# Questions for the Room: Edits to a Nanobody Against a DUF2007 Domain Protein

The target is the DUF2007 domain-containing protein from Nitriliruptor sp.

Target sequence: MLEQPEREQQRVVVIASDQAQADLLVAALQASGIPAAATITTVRLGHEWVQGHAVSVTATDEGLALALLRDLGAPPPPSTDDDPTRR

Starting nanobody sequence: EVQLQESGGGLVQAGGSLRLSCAASGSTLSIYDSGWYRQAPGKQREVVAVIATDGDIGYVDSVKGRFTISRDNAKNTVYLQMNSLKPEDTAVYYCNVSRIGKGYTIEWGKGTLVTVSS

Here is the predicted structure of the unmutated complex.
């Protein structure tokens, strides 16, 4: 059975360095009609693990969210994807 | 999609031990970075321990030497062995997994409560 996109997959669209920055980005996405939430994550930087604040949206909204965040100057999240193509 | 279920929480006296389990279904843990996080009442959720797909492990300083994260791929389960527990360790403990592939994804378990009485 094919699953509904909004129920299944949260996609990280930016990692903020602190909770206040994450909250501002969530608010900006929500103001543009994109439901978003922030959660803690941990990323490797060289030889250490560093706490970050991941802002996520549904997979359906990922492209729009990334475009908005790029216009706001936010760096993209870590990814091994070589393009945005989706199958 | 991967689904996570924590277990092993409960009430324990200070100085005691608990082992938390995070059983995964729907995918194999071997392709994920896994972690344990905790949230005490009125506080932000914080990292406790992480284990990468390649086995690299990190701990927050407050649990080093007392807590051990491990992964059993045959049982598709991540563990947190918690020794020398302190009242300050009281929190809801959550496991998560994350993967960088066609985008960055994070999945959380439901959490298990650990209460350490003095």
């Amino acid at each position: 059975m094919l699953e509904q996109p909004e129920r299944e997959q949260q996609r990280v669209v930016v990692i903020a360095s602190d909770q206040a920055q994450a909250d501002l980005l969530v608010a900006a996405l929500q103001a543009s009609g994109i439901p978003a939430a922030a959660t803690i994550t941990t990323v490797r930087l060289g030889h250490e693990w560093v706490q970050g604040h991941a802002v996520s949206v549904t997979a359906t909204d990922e492209g729009l969210a990334l475009a908005l965040l790029r216009d706001l100057g936010a760096p993209p999240p870590p990814s091994t994807d070589d393009d945005p193509t989706r199958r | 999609e991967v689904q996570l279920q924590e277990s092993g929480g409960g009430l324990v006296q200070a100085g005691g031990s608990l082992r938390l389990s995070c059983a995964a279904s729907g995918s194999t843990l071997s392709i994920y970075d896994s972690g344990w996080y905790r949230q005490a009442p009125g506080k932000q959720r914080e990292v406790v321990a992480v284990i990468a797909t390649d086995g690299d492990i990190g701990y927050v300083d407050s649990v080093k030497g007392r807590f051990t994260i491990s992964r059993d791929n045959a049982k598709n389960t991540v563990y947190l062995q918690m020794n020398s527990l302190k009242p300050e360790d009281t929190a809801v403990y959550y496991c998560n997994v994350s993967r960088i592939g066609k985008g960055y994804t994070i999945e959380w378990g439901k959490g298990t409560l650990v209460t350490v009485s003095s």

Everything said here about structure or binding comes from computer prediction; none of it has been measured.

## 1. Ile57 to Leu

Q: Please excuse the basic question, but what does Ile57 to Leu, in CDR2 of the starting binder, do to affinity for the target?

A: Leaves it about the same, by prediction, so the starting design remains the running best. Ile57 only grazes the target's Trp49, and Leu57 does likewise. The two side chains are equally greasy and equal in size, which probably explains the tie. Nearby, the binder's Asp56 now also rests against the target's Arg44, with no visible benefit to the ranking.

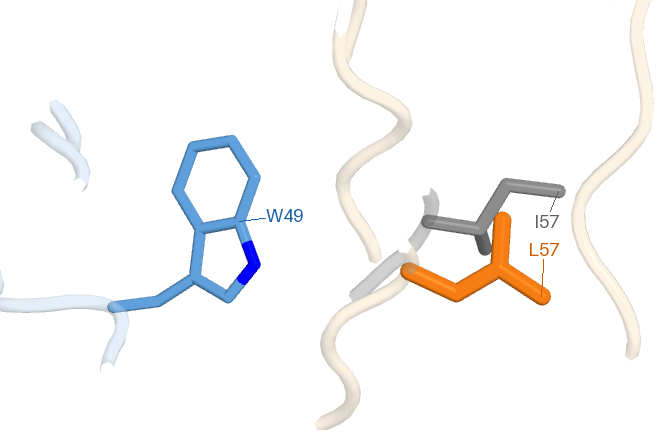
Ile57 to Leu in close-up, with the old side chain gray, the new one orange and the target's Trp49 blue. Dashes in these pictures mark polar contacts in a single prediction; the discussion ignores those that don't recur across predictions.

## 2. Asp56 to Glu with Gly103 to Leu

Q: How would Asp56 to Glu in CDR2, made together with Gly103 to Leu in CDR3, change the binder's engagement with the target?

A: It weakens engagement, the model predicts, and the pair is dropped. In the running best, Asp56 forms a salt bridge with the target's Arg44 and a hydrogen bond to Trp49, while the backbone of Gly103 hydrogen-bonds to Asp81. For the double variant the model finds no placement it can trust, so there are no new contacts to read. Glu keeps the negative charge, whereas Leu puts bulk where there was none; either edit could be at fault, and this trial cannot say which.

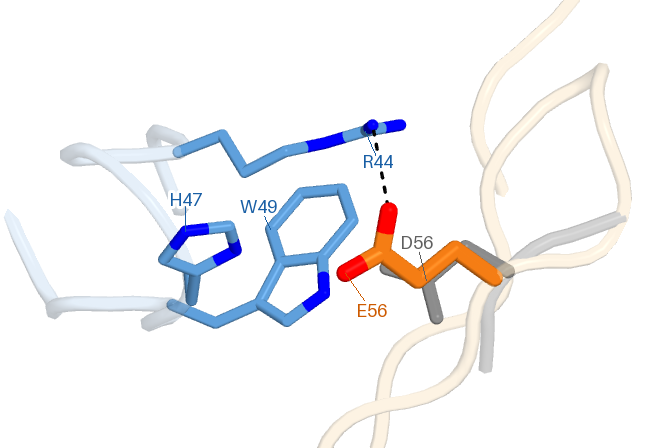
Asp56 to Glu in close-up, with the target's Arg44, His47 and Trp49.

## 3. Ser98 to Gln

Q: Does Ser98 to Gln, in CDR3, weaken binding?

A: No, it strengthens it, according to the prediction, and Gln98 joins the running best. Ser98 has no steady contact with the target. The Gln98 side chain hydrogen-bonds to the target's Thr41 and to the backbone of Thr42. Elsewhere, the backbone hydrogen bonds between the binder's Gly101 and the target's Thr80 disappear, yet the balance is still favorable. A likely reason is reach: Gln is a longer polar side chain than Ser.

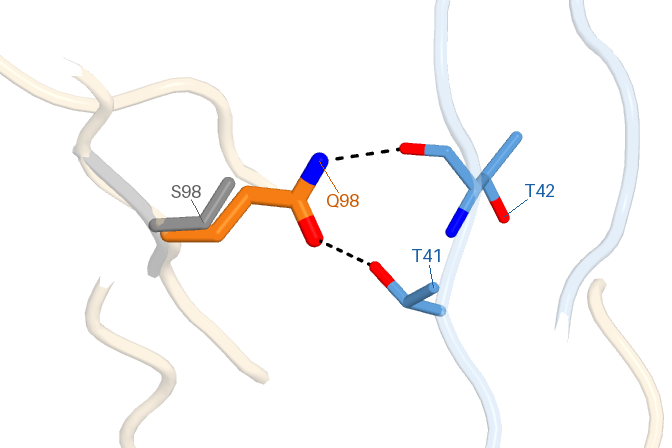
Ser98 to Gln in close-up, with the target's Thr41 and Thr42.

## 4. Gln98 to Met

Q: Is binding to the target enhanced by the Gln98 to Met variant?

A: No, it is predicted to be much diminished, and Gln98 stays. The edit replaces the side chain that hydrogen-bonds to the target's Thr41 and the Thr42 backbone. Met is similar in length but cannot make such hydrogen bonds in the same way, which suggests that polarity matters here as well as reach. The model offers no dependable pose for Met98, so what replaces the old contacts is unknown.

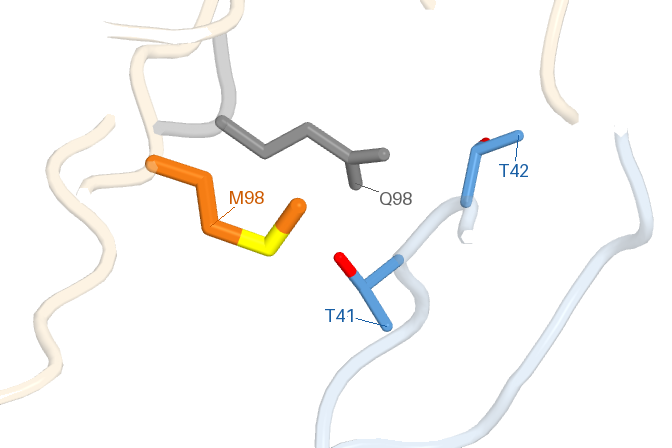
Gln98 to Met in close-up, with the target's Thr41 and Thr42.

## 5. Gly58 to Tyr with Ile100 to Thr

Q: How does Gly58 to Tyr in CDR2, paired with Ile100 to Thr in CDR3, change affinity for the target?

A: Probably raises it, and both edits are carried forward. Gly58 has no side chain to offer and only brushes the target's Trp49; Tyr58 lies firmly against it. Thr100, by contrast, gives up Ile100's contact with Ser79. Around them, the binder's Asp56 gains contact with Arg44 and Trp49, Thr105 gains Arg11, and Arg45 loses Ile40. Aromatic Tyr meeting aromatic Trp is a plausible source of the gain, but the trial does not separate the two edits.

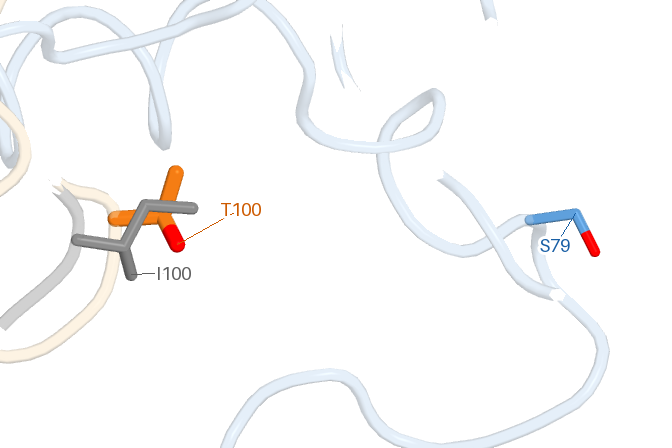
Ile100 to Thr in close-up, with the target's Ser79.

## 6. Val50 to Ala with Thr105 to Ile

Q: Please excuse another basic question, but what does Val50 to Ala in CDR2, together with Thr105 to Ile in CDR3, do to affinity for the target?

A: Leaves it roughly alone, as predicted, and the running best keeps Val50 and Thr105. The smaller Ala50 loses touch with the target's Thr42 but stays against Trp49. The greasier Ile105 keeps Arg11 and adds Gln9. The binder's Tyr37 also trades its contacts with Ile40 and Thr42 for Thr41. A small loss may be offsetting a small gain, though the pairing hides what each edit does alone.

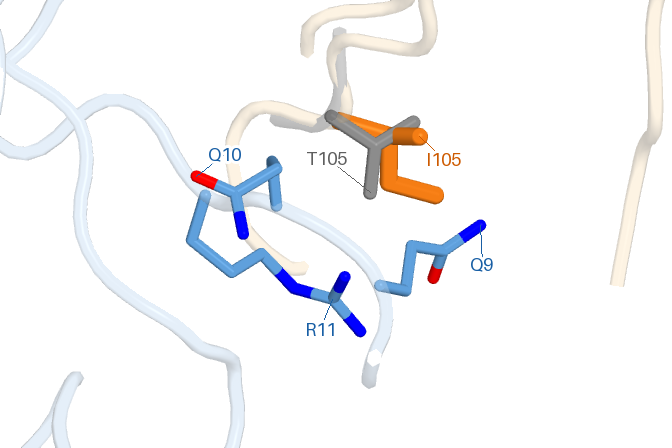
Thr105 to Ile in close-up, with the old binder laid onto the new pose and the target's Gln9, Gln10 and Arg11.

## 7. Asp54 to Glu with Gly101 to Ser

Q: How would Asp54 to Glu in CDR2, joined by Gly101 to Ser in CDR3, change the binder's engagement with the target?

A: It strengthens engagement, in the model's estimate, and both edits enter the running best. Asp54 has a salt bridge with the target's Arg44; Glu54 forms one with Arg86 instead. Gly101 has no steady contact, whereas Ser101 hydrogen-bonds through its backbone to Thr80 and through its side chain to the backbone of Arg87. The binder's Asp56 loses its contacts with Trp49 along the way. Glu's extra length may help it reach Arg86, but credit for the gain belongs to the pair.

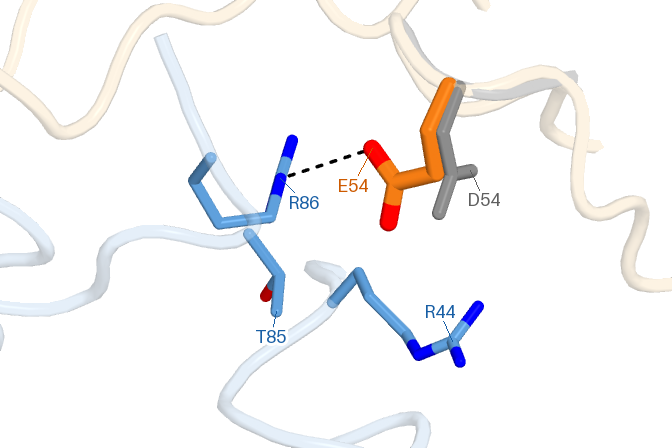
Asp54 to Glu in close-up, with the old binder laid onto the new pose and the target's Arg44, Thr85 and Arg86.

## 8. Asp33 to Ser

Q: Does Asp33 to Ser, in CDR1, weaken binding?

A: Yes, it does, and by a large margin in the prediction; Asp33 is kept. In the running best, Asp33 forms a salt bridge with the target's Arg86. Ser is polar but uncharged, so it cannot replace that bridge, and this is the likeliest reason for the drop. The model does not place the Ser33 variant with any confidence.

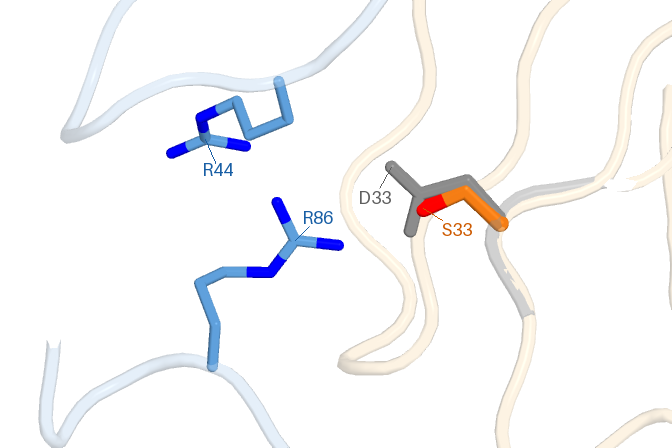
Asp33 to Ser in close-up, with the variant laid onto the earlier design's pose and the target's Arg44 and Arg86.

## 9. Tyr58 to Gly with Asn96 to Gly

Q: Is binding to the target enhanced by the variant carrying Tyr58 to Gly in CDR2 and Asn96 to Gly in CDR3?

A: No, it is predicted to be far weaker, and neither edit is adopted. Tyr58 lies against the target's Trp49 and hydrogen-bonds to Gln51, while Asn96 does no more than skim Thr41. Gly removes both side chains. Tyr58 has more contact to lose, so it is the stronger suspect, but the trial does not prove it, and no reliable pose exists to examine.

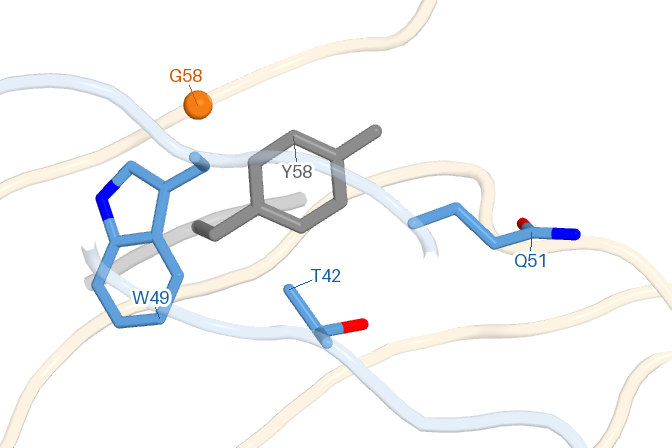
Tyr58 to Gly in close-up, with the target's Thr42, Trp49 and Gln51.

## 10. Tyr58 to Thr

Q: How does Tyr58 to Thr, made alone, change affinity for the target?

A: Probably lowers it, and steeply, so Tyr58 remains. Thr58 still touches the target's Trp49 but loses the hydrogen bond to Gln51. Other contacts shuffle: the binder's Glu54 no longer rests against Arg86, though Asp33 gains Trp49 and Thr100 gains Pro78. Thr is smaller and has no aromatic ring, so it probably covers Trp49 less well. With no second edit, this drop can be traced to position 58.

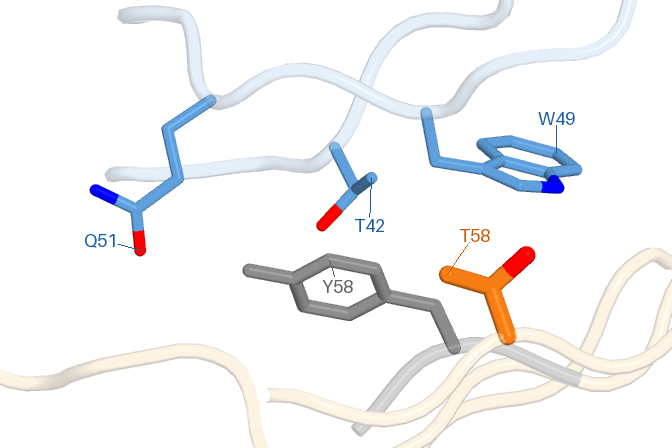
Tyr58 to Thr in close-up, with the target's Thr42, Trp49 and Gln51.

## 11. Ala52 to Ile

Q: One more basic question, if you will: what does Ala52 to Ile, in CDR2, do to affinity for the target?

A: Raises it, the prediction says, and Ile52 becomes part of the running best. Ala52 makes only slight contact with the target's Arg44, Trp49 and Arg86. Ile52 presses properly against the same three residues. The binder's Tyr104 also gains contact with Val43, while Tyr37 loses a hydrogen bond to Thr41. The simplest inference is that a larger apolar side chain fills space that Ala leaves underused.

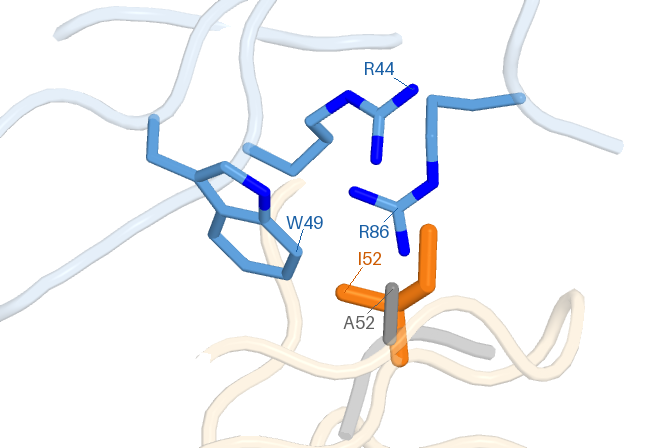
Ala52 to Ile in close-up, with the target's Arg44, Trp49 and Arg86.

## 12. Asp33 to Thr

Q: How would Asp33 to Thr, in CDR1, change the binder's engagement with the target?

A: It weakens engagement severely, by the model's reckoning, and Asp33 stays again. The residue at stake still has its salt bridge with the target's Arg86. Thr, like Ser before it, is polar without being charged, and both replacements fare very badly. That agreement points to the negative charge as the feature that matters. No trustworthy pose is available for Thr33.

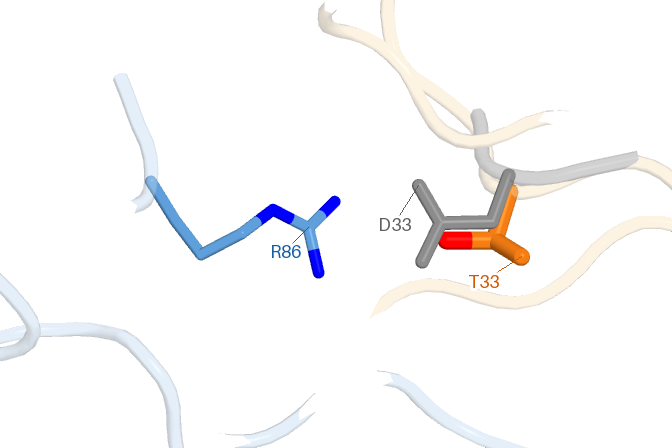
Asp33 to Thr in close-up, with the variant laid onto the earlier design's pose and the target's Arg86.

## 13. Gln98 to Arg

Q: Does Gln98 to Arg, in CDR3, weaken binding?

A: Yes, it does, with a large predicted loss, and Gln98 is retained. Gln98 rests against the target's Thr41 and hydrogen-bonds to the backbone of Thr42. Arg can also form hydrogen bonds, so polarity alone is not enough here; its positive charge or greater size may be what fails to suit the spot. The model gives no firm pose to settle the matter.

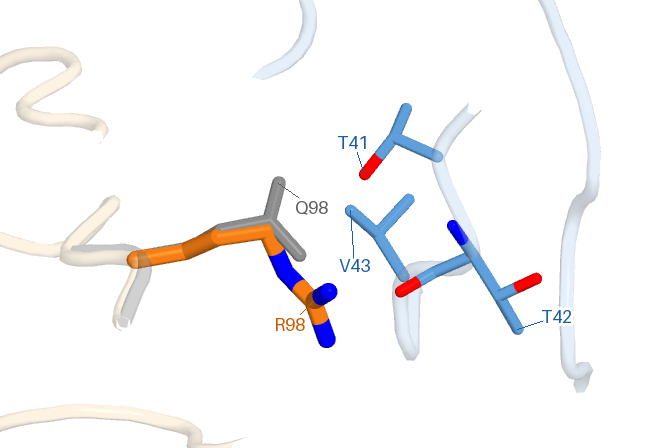
Gln98 to Arg in close-up, with the variant laid onto the earlier design's pose and the target's Thr41, Thr42 and Val43.

## 14. Gln98 to Leu with Tyr104 to Phe

Q: Is binding to the target enhanced by the variant with Gln98 to Leu and Tyr104 to Phe, both in CDR3?

A: No, it is predicted to be greatly diminished, and the running best is unchanged. Gln98 contributes its contacts with the target's Thr41 and Thr42. Tyr104 pairs backbone to backbone with Val12 and rests against Val12, Ile15, Val43 and Pro78. Leu98 cannot hydrogen-bond through its side chain, a flaw it shares with the failed Met98, while Phe104 lacks only Tyr's hydroxyl. Position 98 is therefore a reasonable suspect, but Phe104 is not cleared, and the pose is too uncertain to help.

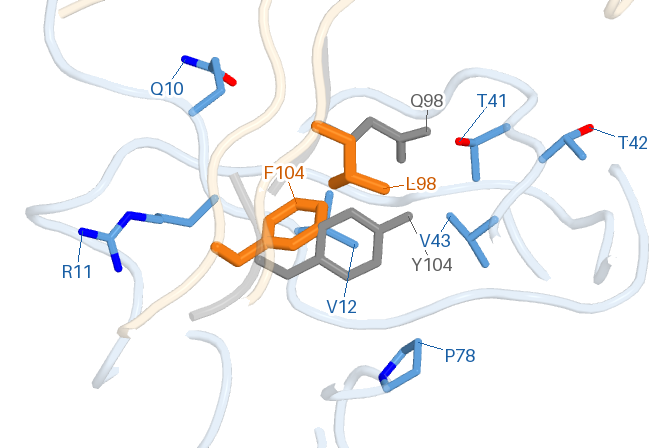
Gln98 to Leu and Tyr104 to Phe in close-up, with the variant laid onto the earlier design's pose and target residues including Val12, Thr41, Thr42, Val43 and Pro78.

## 15. Tyr104 to Leu with Thr105 to Arg

Q: How does Tyr104 to Leu, combined with Thr105 to Arg next door in CDR3, change affinity for the target?

A: Probably lowers it a great deal, and both edits are set aside. Leu104 keeps the backbone pairing with the target's Val12 and still touches Val12, Ile15 and Val43, but loses Pro78. Thr105 rests against Gln9 and Arg11; Arg105 merely skims Gln9 and Gln10. The binder's Tyr37 and Val47 also lose contact with Thr41 and Thr42. Placing a positive charge near the target's Arg11 may be unfavorable, but the loss cannot be divided between the edits.

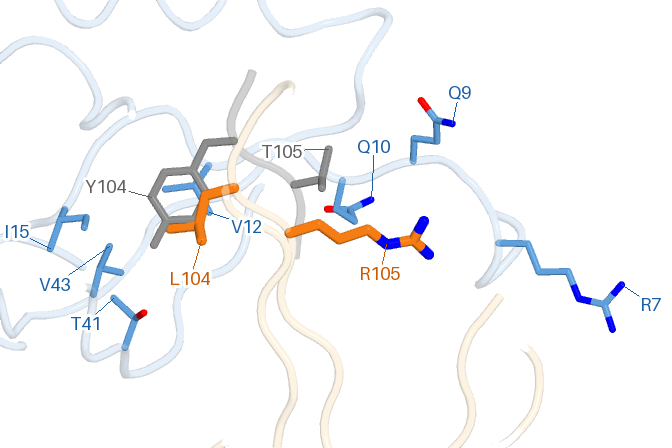
Tyr104 to Leu and Thr105 to Arg in close-up, with target residues including Gln9, Gln10, Val12, Ile15 and Val43.

## 16. Tyr104 to Val

Q: A basic question again: what does Tyr104 to Val, on its own, do to affinity for the target?

A: Reduces it sharply, in the prediction, so Tyr104 holds its place. Val104 keeps the backbone pairing with the target's Val12 and still touches that residue, but contact with Ile15, Val43 and Pro78 is gone. Val is apolar yet much smaller than Tyr, so it probably cannot cover the same surface. Here a single edit ties the loss to position 104, and the surviving backbone pairing is evidently not enough.

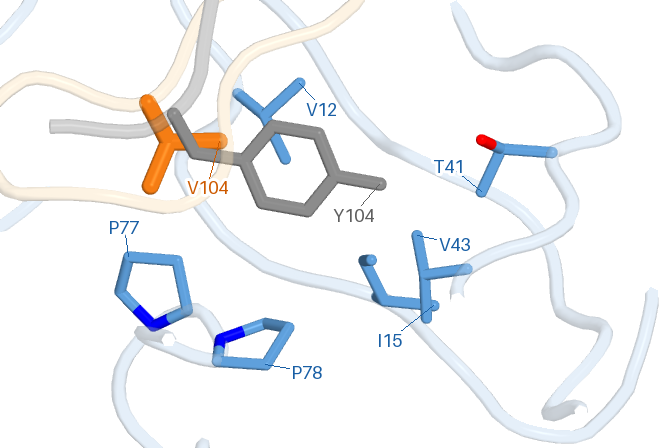
Tyr104 to Val in close-up, with the target's Val12, Ile15, Thr41, Val43, Pro77 and Pro78.

## 17. Tyr104 to Leu with Glu107 to Leu

Q: How would Tyr104 to Leu, this time with Glu107 to Leu, also in CDR3, change the binder's engagement with the target?

A: It weakens engagement heavily, the model expects, and neither edit is taken up. Tyr104 has the broad contacts already described, while Glu107 only skims the target's Arg7, Gln9 and Gln10. Leu104 gives up the aromatic ring, and Leu107 gives up a negative charge near Arg7. Either change could hurt, and without a dependable pose the contacts do not decide between them.

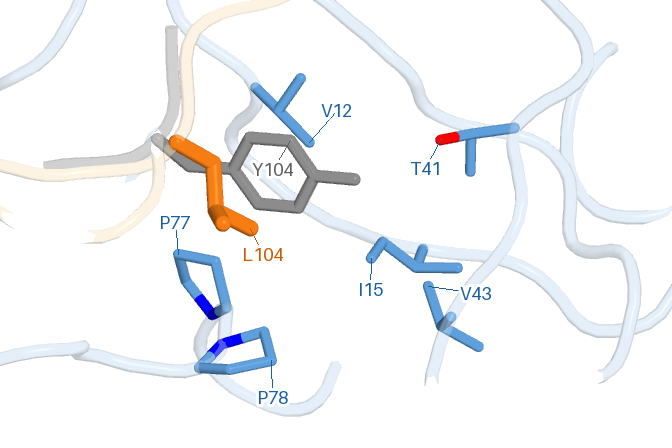
Tyr104 to Leu in close-up, with the target's Val12, Ile15, Thr41, Val43, Pro77 and Pro78.

## The design left standing

The overall best is the running best from trial 11. It carries Ala52 to Ile, Asp54 to Glu, Gly58 to Tyr, Ser98 to Gln, Ile100 to Thr and Gly101 to Ser, and it is predicted to bind far better than the starting design.

Final nanobody sequence: EVQLQESGGGLVQAGGSLRLSCAASGSTLSIYDSGWYRQAPGKQREVVAVIITEGDIYYVDSVKGRFTISRDNAKNTVYLQMNSLKPEDTAVYYCNVQRTSKGYTIEWGKGTLVTVSS

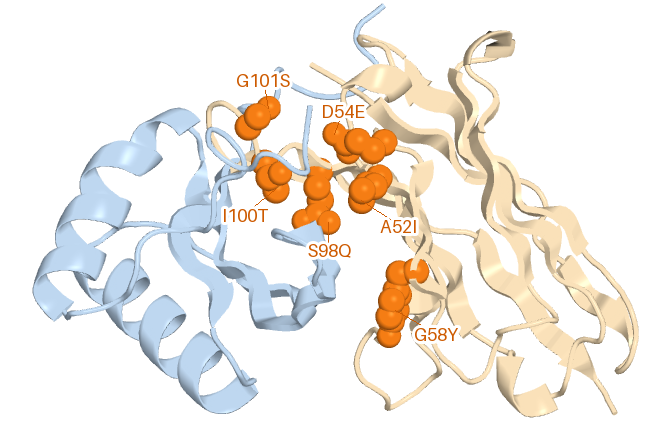
The whole final complex, with the target pale blue, the binder pale orange and the side chains that differ from the start shown as orange spheres.

## What this target wants from a binder

Q: What, then, do the predictions favor?

A: They favor negative charge facing the target's arginines. Asp33 looks essential opposite Arg86, since neither Ser nor Thr can stand in for it. Glu54 also bridges to Arg86, though it arrived together with Ser101, and Asp56 bridges to Arg44.

They favor broad side chains around Trp49: Tyr at 58, where Thr fails, and Ile at 52, where Ala does less. At 98 they favor Gln, long, polar and uncharged. Ser is weaker there, Met and Arg fail, and Leu fails in company with another edit.

At 104 they favor Tyr, spread over Val12, Ile15, Val43 and Pro78. Val alone is much worse, and Leu and Phe appear only in failed pairs, so their own effects are less certain.

Other positions look more forgiving. Leu replaces Ile57 at no evident cost, and Ala50 with Ile105 breaks even as a pair. What to avoid, then, is removing the charge at 33, shrinking the side chains at 58 or 104, and putting a greasy or positively charged side chain at 98.